Target, the Rieske domain of the putative Rieske 2Fe-2S iron-sulfur protein YhfW from Bacillus subtilis: KPDVQFEDISPGEGKAVTINGRRAGAFRDETGCLHLVDTTCTHLGCEVEWNDSEHTWDCPCHGSRFKPSGEVVEGPAIKPLKQIDLD

Starting design, an 84-residue minibinder: GKKYNRADVLGIDPEENPKEYARLDQKGKIFVFINIDKDELKKLDEDEIYDIMKKYIDIAKDKGYSLEHYDIEPYFLFLRFKKN

Backbone model:
Amino acid sequence: KPDVQFEDISPGEGKAVTINGRRAGAFRDETGCLHLVDTTCTHLGCEVEWNDSEHTWDCPCHGSRFKPSGEVVEGPAIKPLKQIDLD
Amino acid sequence: GKKYNRADVLGIDPEENPKEYARLDQKGKIFVFINIDKDELKKLDEDEIYDIMKKYIDIAKDKGYSLEHYDIEPYFLFLRFKKN
């Protein structure tokens, strides 16, 4: 995978990125696999931000929190972050 | 990972107050959630809604926070405070 943009993301690390002008979040898991999510909160559309202390994507508007792969940890959001696939 | 310390900021123990809780976000703002059924919220006038919020506004003010925003959601009243 020639993902030069993501080569400096270590296992266990999440980072805000831009993919083709689209805001996104990248997380590299402990096996070295990359997980890409749309950082648009599924509650009301605010941009979520990486929380390095808790390893979550946190919404600053209403406090929704998502796992690194995008599944909901804490509402008011009820749907996971949209997944982004790279070719 | 490190947990937010909600009790130290507003003195609300979420294990003892399941209808009300507060948490600190990673940027230091305070979110307060007051779980109230939407049908019950519809019965409240503005003064009654303010009375519910006033407790948290006063506590937050004493701790150096101002109400930034509030929302009436289907199942909860939401308040967000920012540090002065």

The site on the target combined strand residues (E49 to N51, T56, D58, C59 and G63 to R65) with loop residues (H43, L44, E54, P60 to H62 and V73 to P76). The starting binder met it with strands and loops, placing aromatic side chains against target H62, G63 and P76 and charged ones opposite target E49 and E74. All structures and effects described here came from computer prediction, so real binding may differ.

## Mutant 1: R80F

R80F sent computed binding down sharply. Binder R80, on the fourth strand, had donated a hydrogen bond to the backbone of target C61. Phenylalanine cannot make that bond, which may explain why the mutant could not be placed reliably on the target. The starting design remained the current lead.

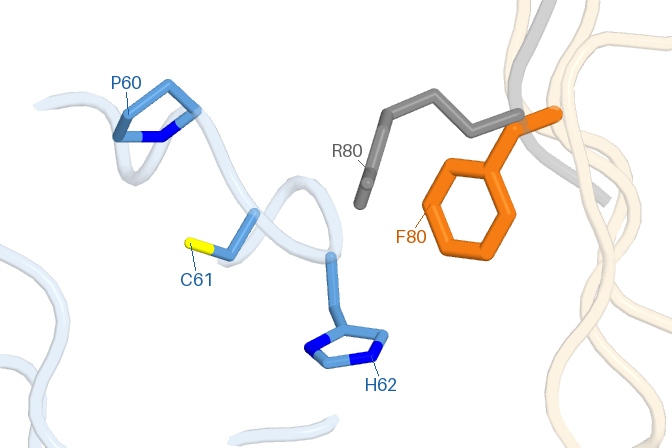
R80F near target P60, C61 and H62, with the old side chain in gray, the new one in orange and target residues in blue. Only one of the repeated predictions is pictured each time, with dashes for its possible hydrogen bonds; the text counts only contacts that most of the models share.

## Mutant 2: K3F+D25G+F33Y

With K3F+D25G+F33Y, computed binding went up. In the binder's N-terminal loop, K3 had made a backbone hydrogen bond to target E54, whereas F3 lay against target E54, T56 and V73. On the second strand, binder F33 had rested on target P76, and Y33, with its added hydroxyl, instead hydrogen-bonded to the backbone of target H62. Binder position 25 made no lasting contact in either form. Both new aromatics could have helped, but the credit could not be divided. All three edits entered the current lead.

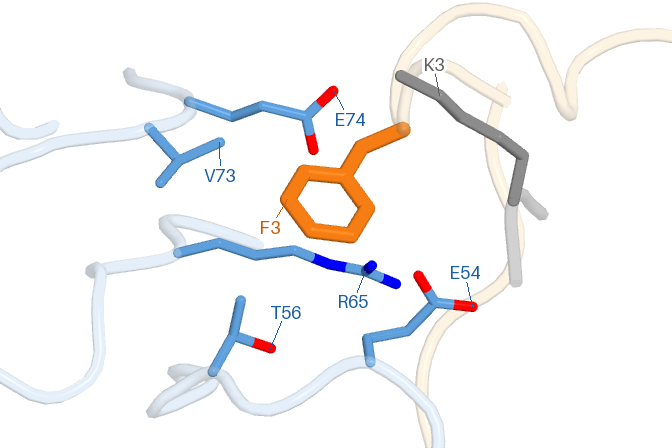
K3F beside target E54, T56, R65, V73 and E74, with the old binder superimposed on the new pose.

## Mutant 3: L79I

L79I raised computed binding. Neither side chain at this fourth-strand position held a contact with the target. Elsewhere, binder E73 gained hydrogen bonds to target H43 and H62, while binder F3 left target V73. Isoleucine branches at its beta carbon and suits strands, so it may have adjusted the sheet that presents the contact residues. The edit was kept.

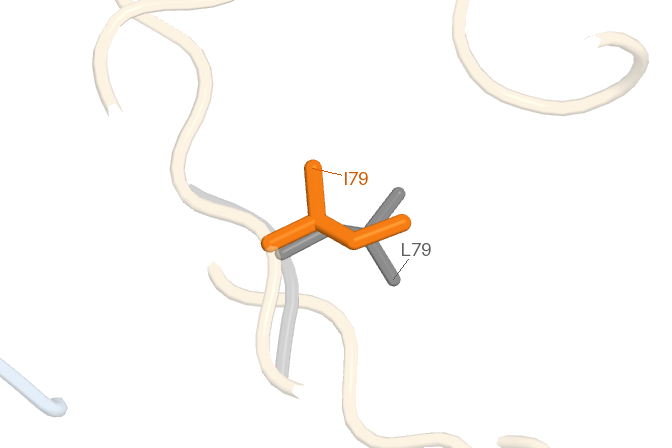
L79I, with no target residue near enough to draw.

## Mutant 4: K82I

Computed binding rose with K82I. This position, further along the binder's fourth strand, also lay off the interface, yet binder F3 now reached target R65, V73 and E74. A residue that favors strands may have steadied the fold, although the link to F3 was uncertain. This mutant became the current lead.

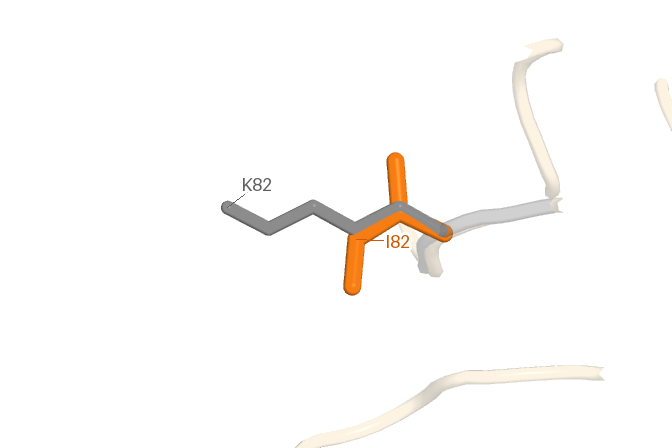
K82I, with no target residue in the close-up.

## Mutant 5: I59L

I59L brought computed binding down. Position 59, in the binder's second helix, did not engage the target before or after, but binder F3 lost its hold on target R65 and V73. The contacts did not show how so distant an edit could do this. The current lead kept I59.

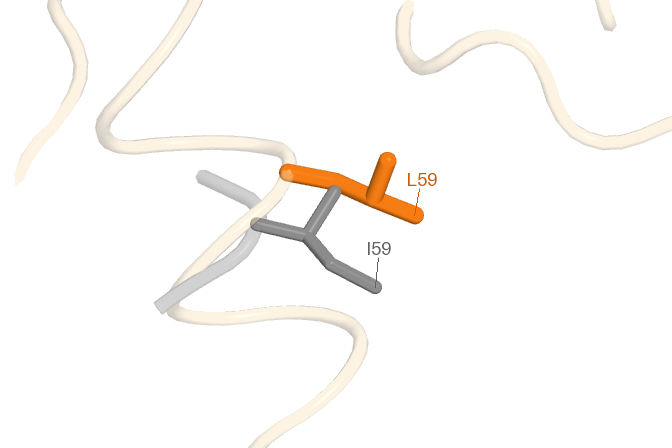
I59L, too far from the target for any of its residues to be shown.

## Mutant 6: R23Y

For R23Y, computed binding fell steeply. From the first strand, binder R23 had hydrogen-bonded to the backbones of target G63 and G75, and had both lain against target E74 and formed a salt bridge with it. Y23 kept the G63 bond and leaned on target G63, R65 and E74, but lost the G75 bond and the charge pair. Binder F3 also left target R65, and binder E73 lost its bond to target H62. A neutral ring apparently could not replace a positive group with several hydrogen bond donors, and R23 stayed.

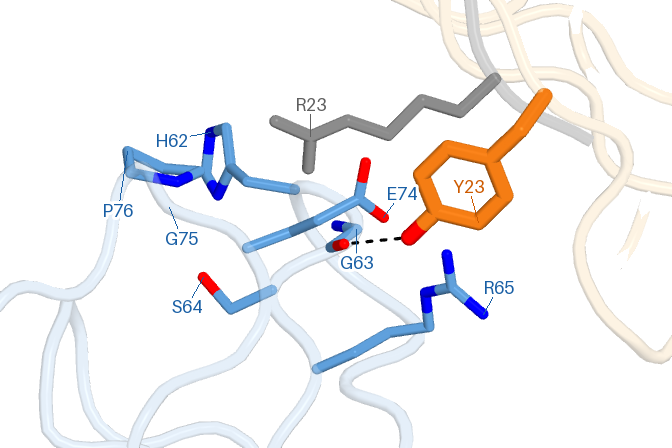
R23Y among target G63, R65, E74 and G75.

## Mutant 7: A22V

A22V moved computed binding up. Neither alanine nor valine at this first-strand position of the binder made a lasting target contact, so the contacts offered no explanation. Valine's preference for strands may have supported neighboring R23. The edit joined the current lead.

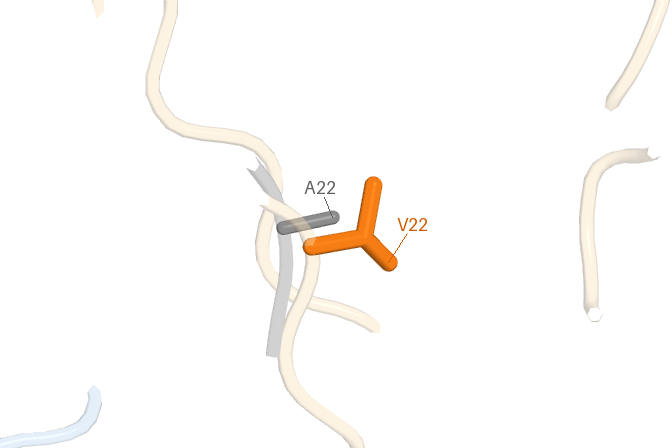
A22V, with no target residue close enough to appear.

## Mutant 8: E73L

E73L left computed binding about level. On the third strand, binder E73 had hydrogen-bonded to target H43 and H62. L73 instead made nonpolar contact with target H62 and P76, while binder F76 came away from that proline. The new packing seemed to offset what was lost, suggesting that the glutamate's bonds were replaceable. The current lead retained E73.

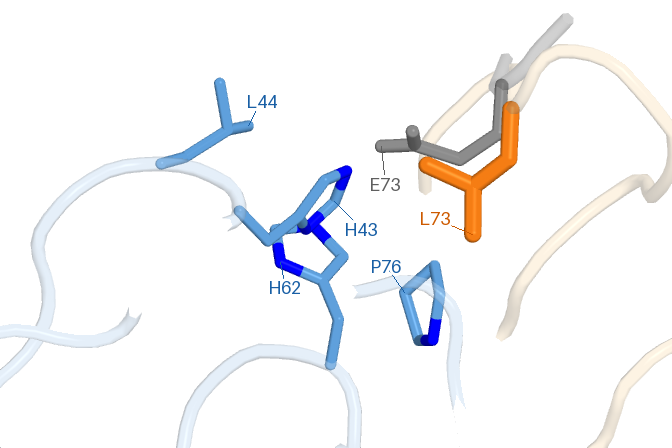
E73L near target H43, L44, H62 and P76.

## Mutant 9: K2A

Computed binding held steady with K2A. Binder K2, in the N-terminal loop, had only grazed target E54, and A2 made a backbone hydrogen bond to it. The lysine side chain evidently contributed little, and the new bond brought no clear benefit. The edit was not adopted.

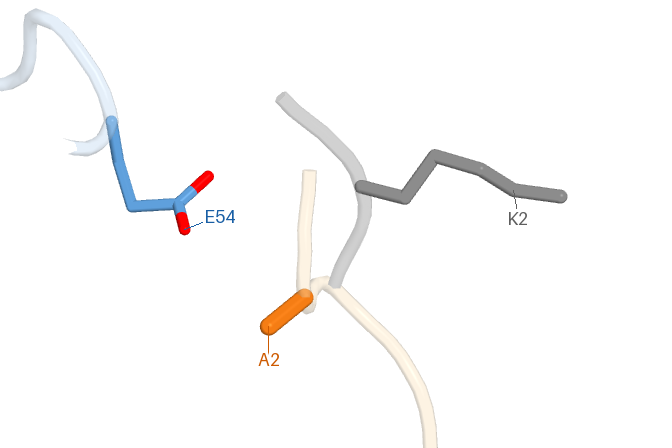
K2A beside target E54.

## Mutant 10: I59L

I59L, now made in a lead containing V22, left computed binding essentially unchanged. The helix position again had no target contact, and this time binder F3 lost none. The earlier drop may have depended on the background or on variation between predictions. I59 was retained.

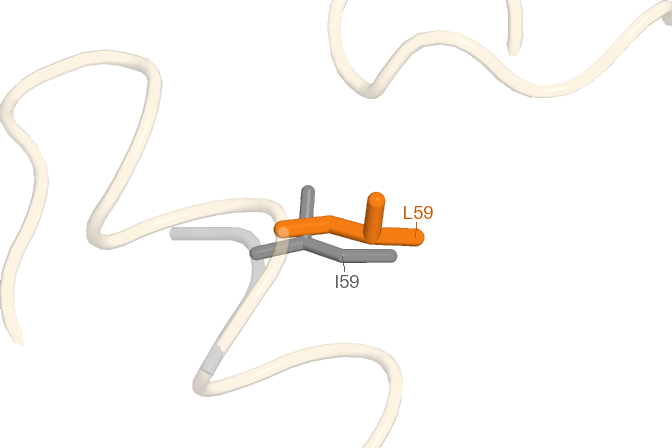
I59L in the V22 background, with no target residue within view.

## Mutant 11: I72E

I72E made no real difference to computed binding. Although it sat between binder D71 and E73, position 72 did not engage the target in either form. Adjacent side chains in a strand point to opposite faces, which probably kept the new charge out of the interface. The current lead stood.

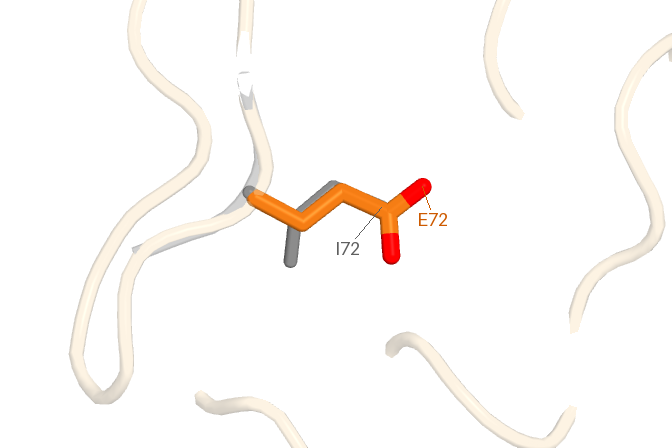
I72E, with no target residue nearby to draw.

## Mutant 12: D8E

After D8E, computed binding stayed much the same. The edit lengthened an acidic side chain in a binder loop that made no lasting target contact at this position. Binder K29 lost its contact with target P60 at no evident cost, so that contact appeared minor. D8 was kept.

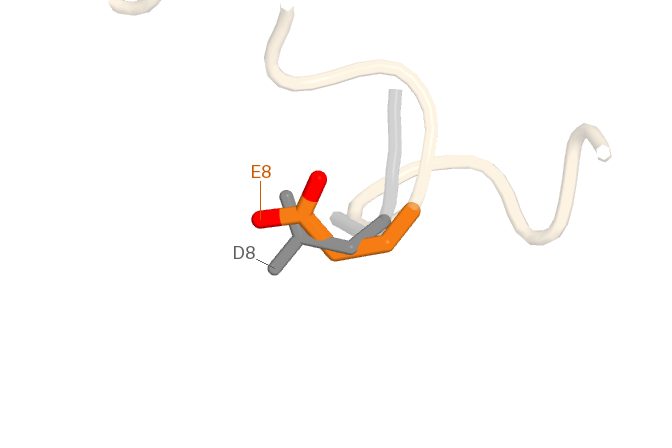
D8E, shown without target residues because none lay close.

## Mutant 13: D8E+K19D+K38E

D8E+K19D+K38E also left computed binding flat. Binder positions 8 and 19, in loops, and 38, in the first helix, all stayed off the target. Together the edits made the binder more negative, which seemed to matter little away from the interface. None was carried forward.

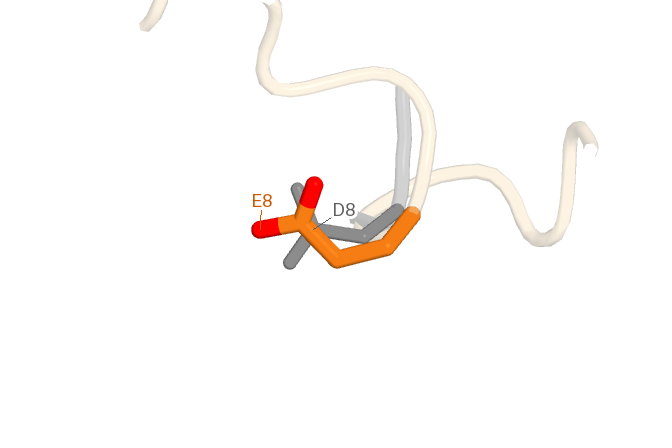
D8E within the triple mutant, with no target residue in range.

## Mutant 14: D71S

D71S lowered computed binding. Binder D71, on the third strand, had hydrogen-bonded to target H62, which the shorter, neutral serine only brushed. Binder E73 lost its bond to the same histidine. The carboxylate probably supplied the reach and acceptor strength needed there, and the current lead kept it.

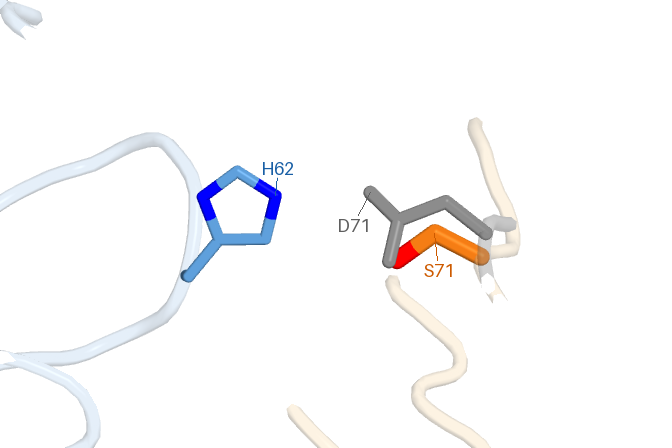
D71S next to target H62.

## Mutant 15: F78L

With F78L, computed binding went down a long way. On the fourth strand, binder F78 had covered target C61 and H62, whereas L78 reached only H62. Binder F31 picked up contact with C61, and binder E73 lost its bond to H62. Being hydrophobic was apparently not enough, and the broad, flat ring seemed to fit this loop better. F78 stayed.

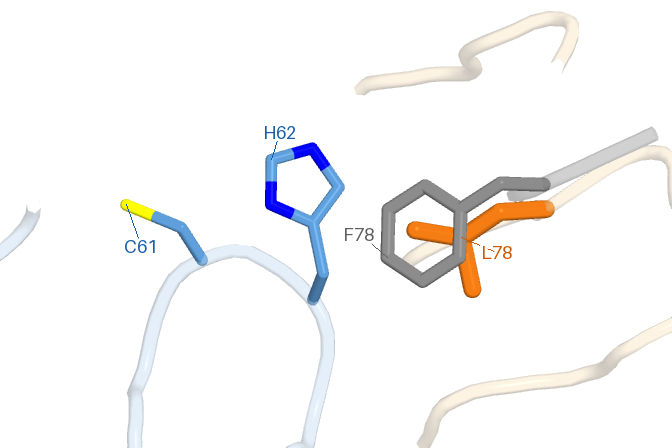
F78L against target C61 and H62.

## Mutant 16: G1K+Q26H+E73Q

G1K+Q26H+E73Q produced a large fall in computed binding. Binder G1 had grazed target E54, and K1 held no contact. On the first strand, binder Q26 had hydrogen-bonded to the backbone of target W50 and rested on target N51, while H26 touched target N51 and D58 without that bond. Binder Q73 preserved the bonds to target H43 and H62 and also lay against H62.

Elsewhere, binder L24 lost its backbone hydrogen bond to target R65, and binder F3 left target R65 and V73. Disturbance of the first strand was a plausible cause, but no single edit could be blamed. All three were discarded.

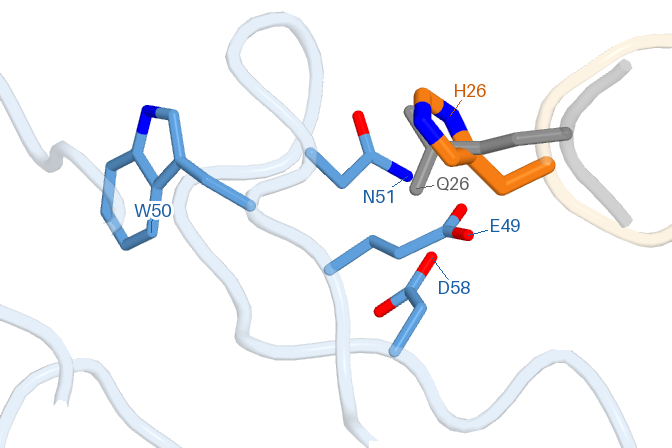
Q26H near target E49, W50, N51 and D58.

## Mutant 17: F31L

Computed binding dropped heavily with F31L. From the second strand, binder F31 had spanned target P60, H62 and G63, and with leucine no dependable pose emerged. A flat ring can lie close over proline, histidine and the exposed backbone of glycine, a fit that leucine probably could not reproduce. The current lead kept F31.

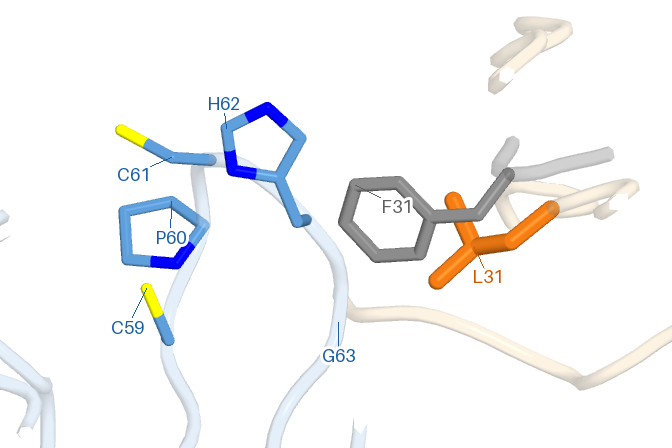
F31L beside target C59, P60, C61, H62 and G63.

## Mutant 18: F76W

F76W drove computed binding far down. Binder F76, on the fourth strand, had rested on target P76, a common pairing of aromatic ring and proline. W76 held no target contact, and binder E73 lost its bond to target H62. The larger indole may not have fitted the space. The edit was dropped.

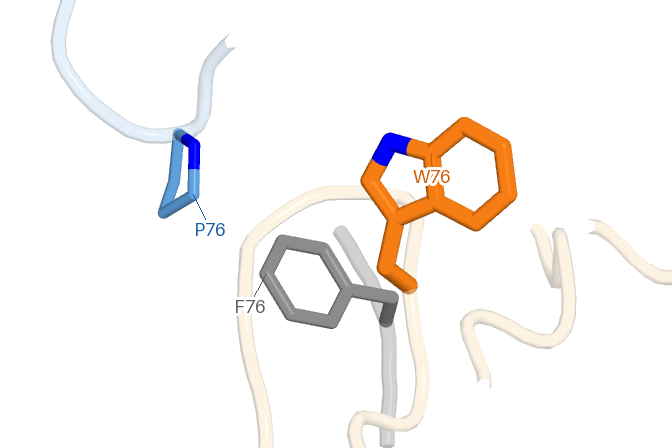
F76W near target P76.

## Mutant 19: R23E

R23E took computed binding down severely, and the mutant had no reliable pose. Glutamate could not donate binder R23's hydrogen bonds to the backbones of target G63 and G75, and it would bring a negative charge toward target E74. As with tyrosine, losing arginine's donors and positive charge was the likely cause. R23 was retained.

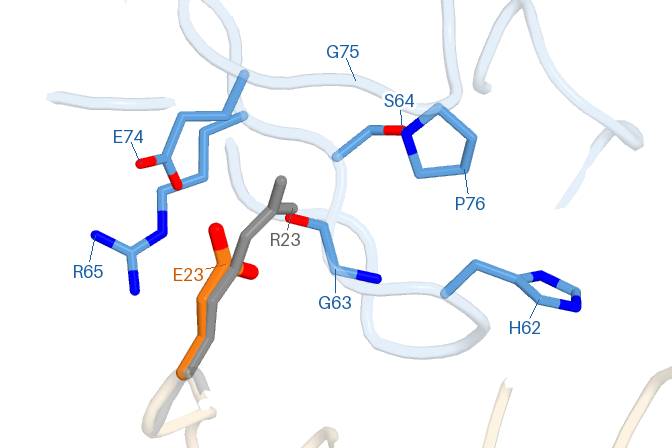
R23E near target G63, R65, E74 and G75, with the mutant superimposed on the earlier design's pose.

## The final design and what the target favored

The best design was mutant 7, carrying K3F+A22V+D25G+F33Y+L79I+K82I. Its computed binding was far above that of the start, and its interface was predicted with confidence.

Final sequence: GKFYNRADVLGIDPEENPKEYVRLGQKGKIFVYINIDKDELKKLDEDEIYDIMKKYIDIAKDKGYSLEHYDIEPYFLFIRFIKN

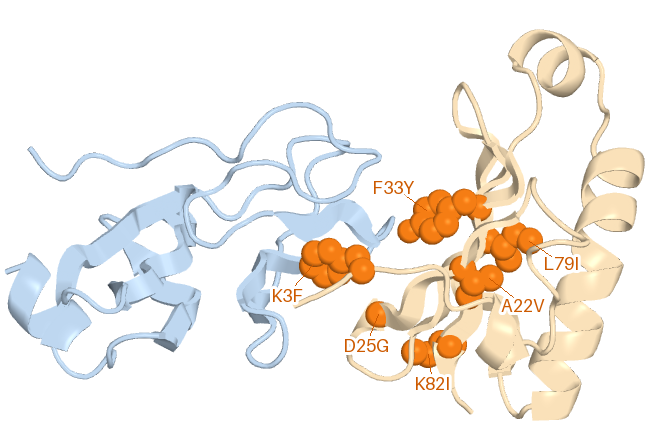
The final complex, with the target in pale blue, the binder in pale orange and side chains that differ from the start as orange spheres.

The predictions favored a binder that surrounded the target's P60 to G63 segment with rings and polar partners. That meant phenylalanine at binder positions 31 and 78, aspartate at 71 for target H62, and arginine at 80 for the backbone of target C61. Beside this segment, they favored binder R23 for target G63, E74 and G75, and binder F76 on target P76. Binder F3, Y33 and Q26 also belonged to the best interface, though none was tested alone, and position 73 accepted either glutamate or leucine.

Off the interface, beta-branched residues at binder strand positions 22, 79 and 82 each raised computed binding, whereas the charge changes at 19, 38 and 72 did little. The predictions argued against replacing either key arginine, shortening D71, reducing F31 or F78 to leucine, or enlarging F76 to tryptophan.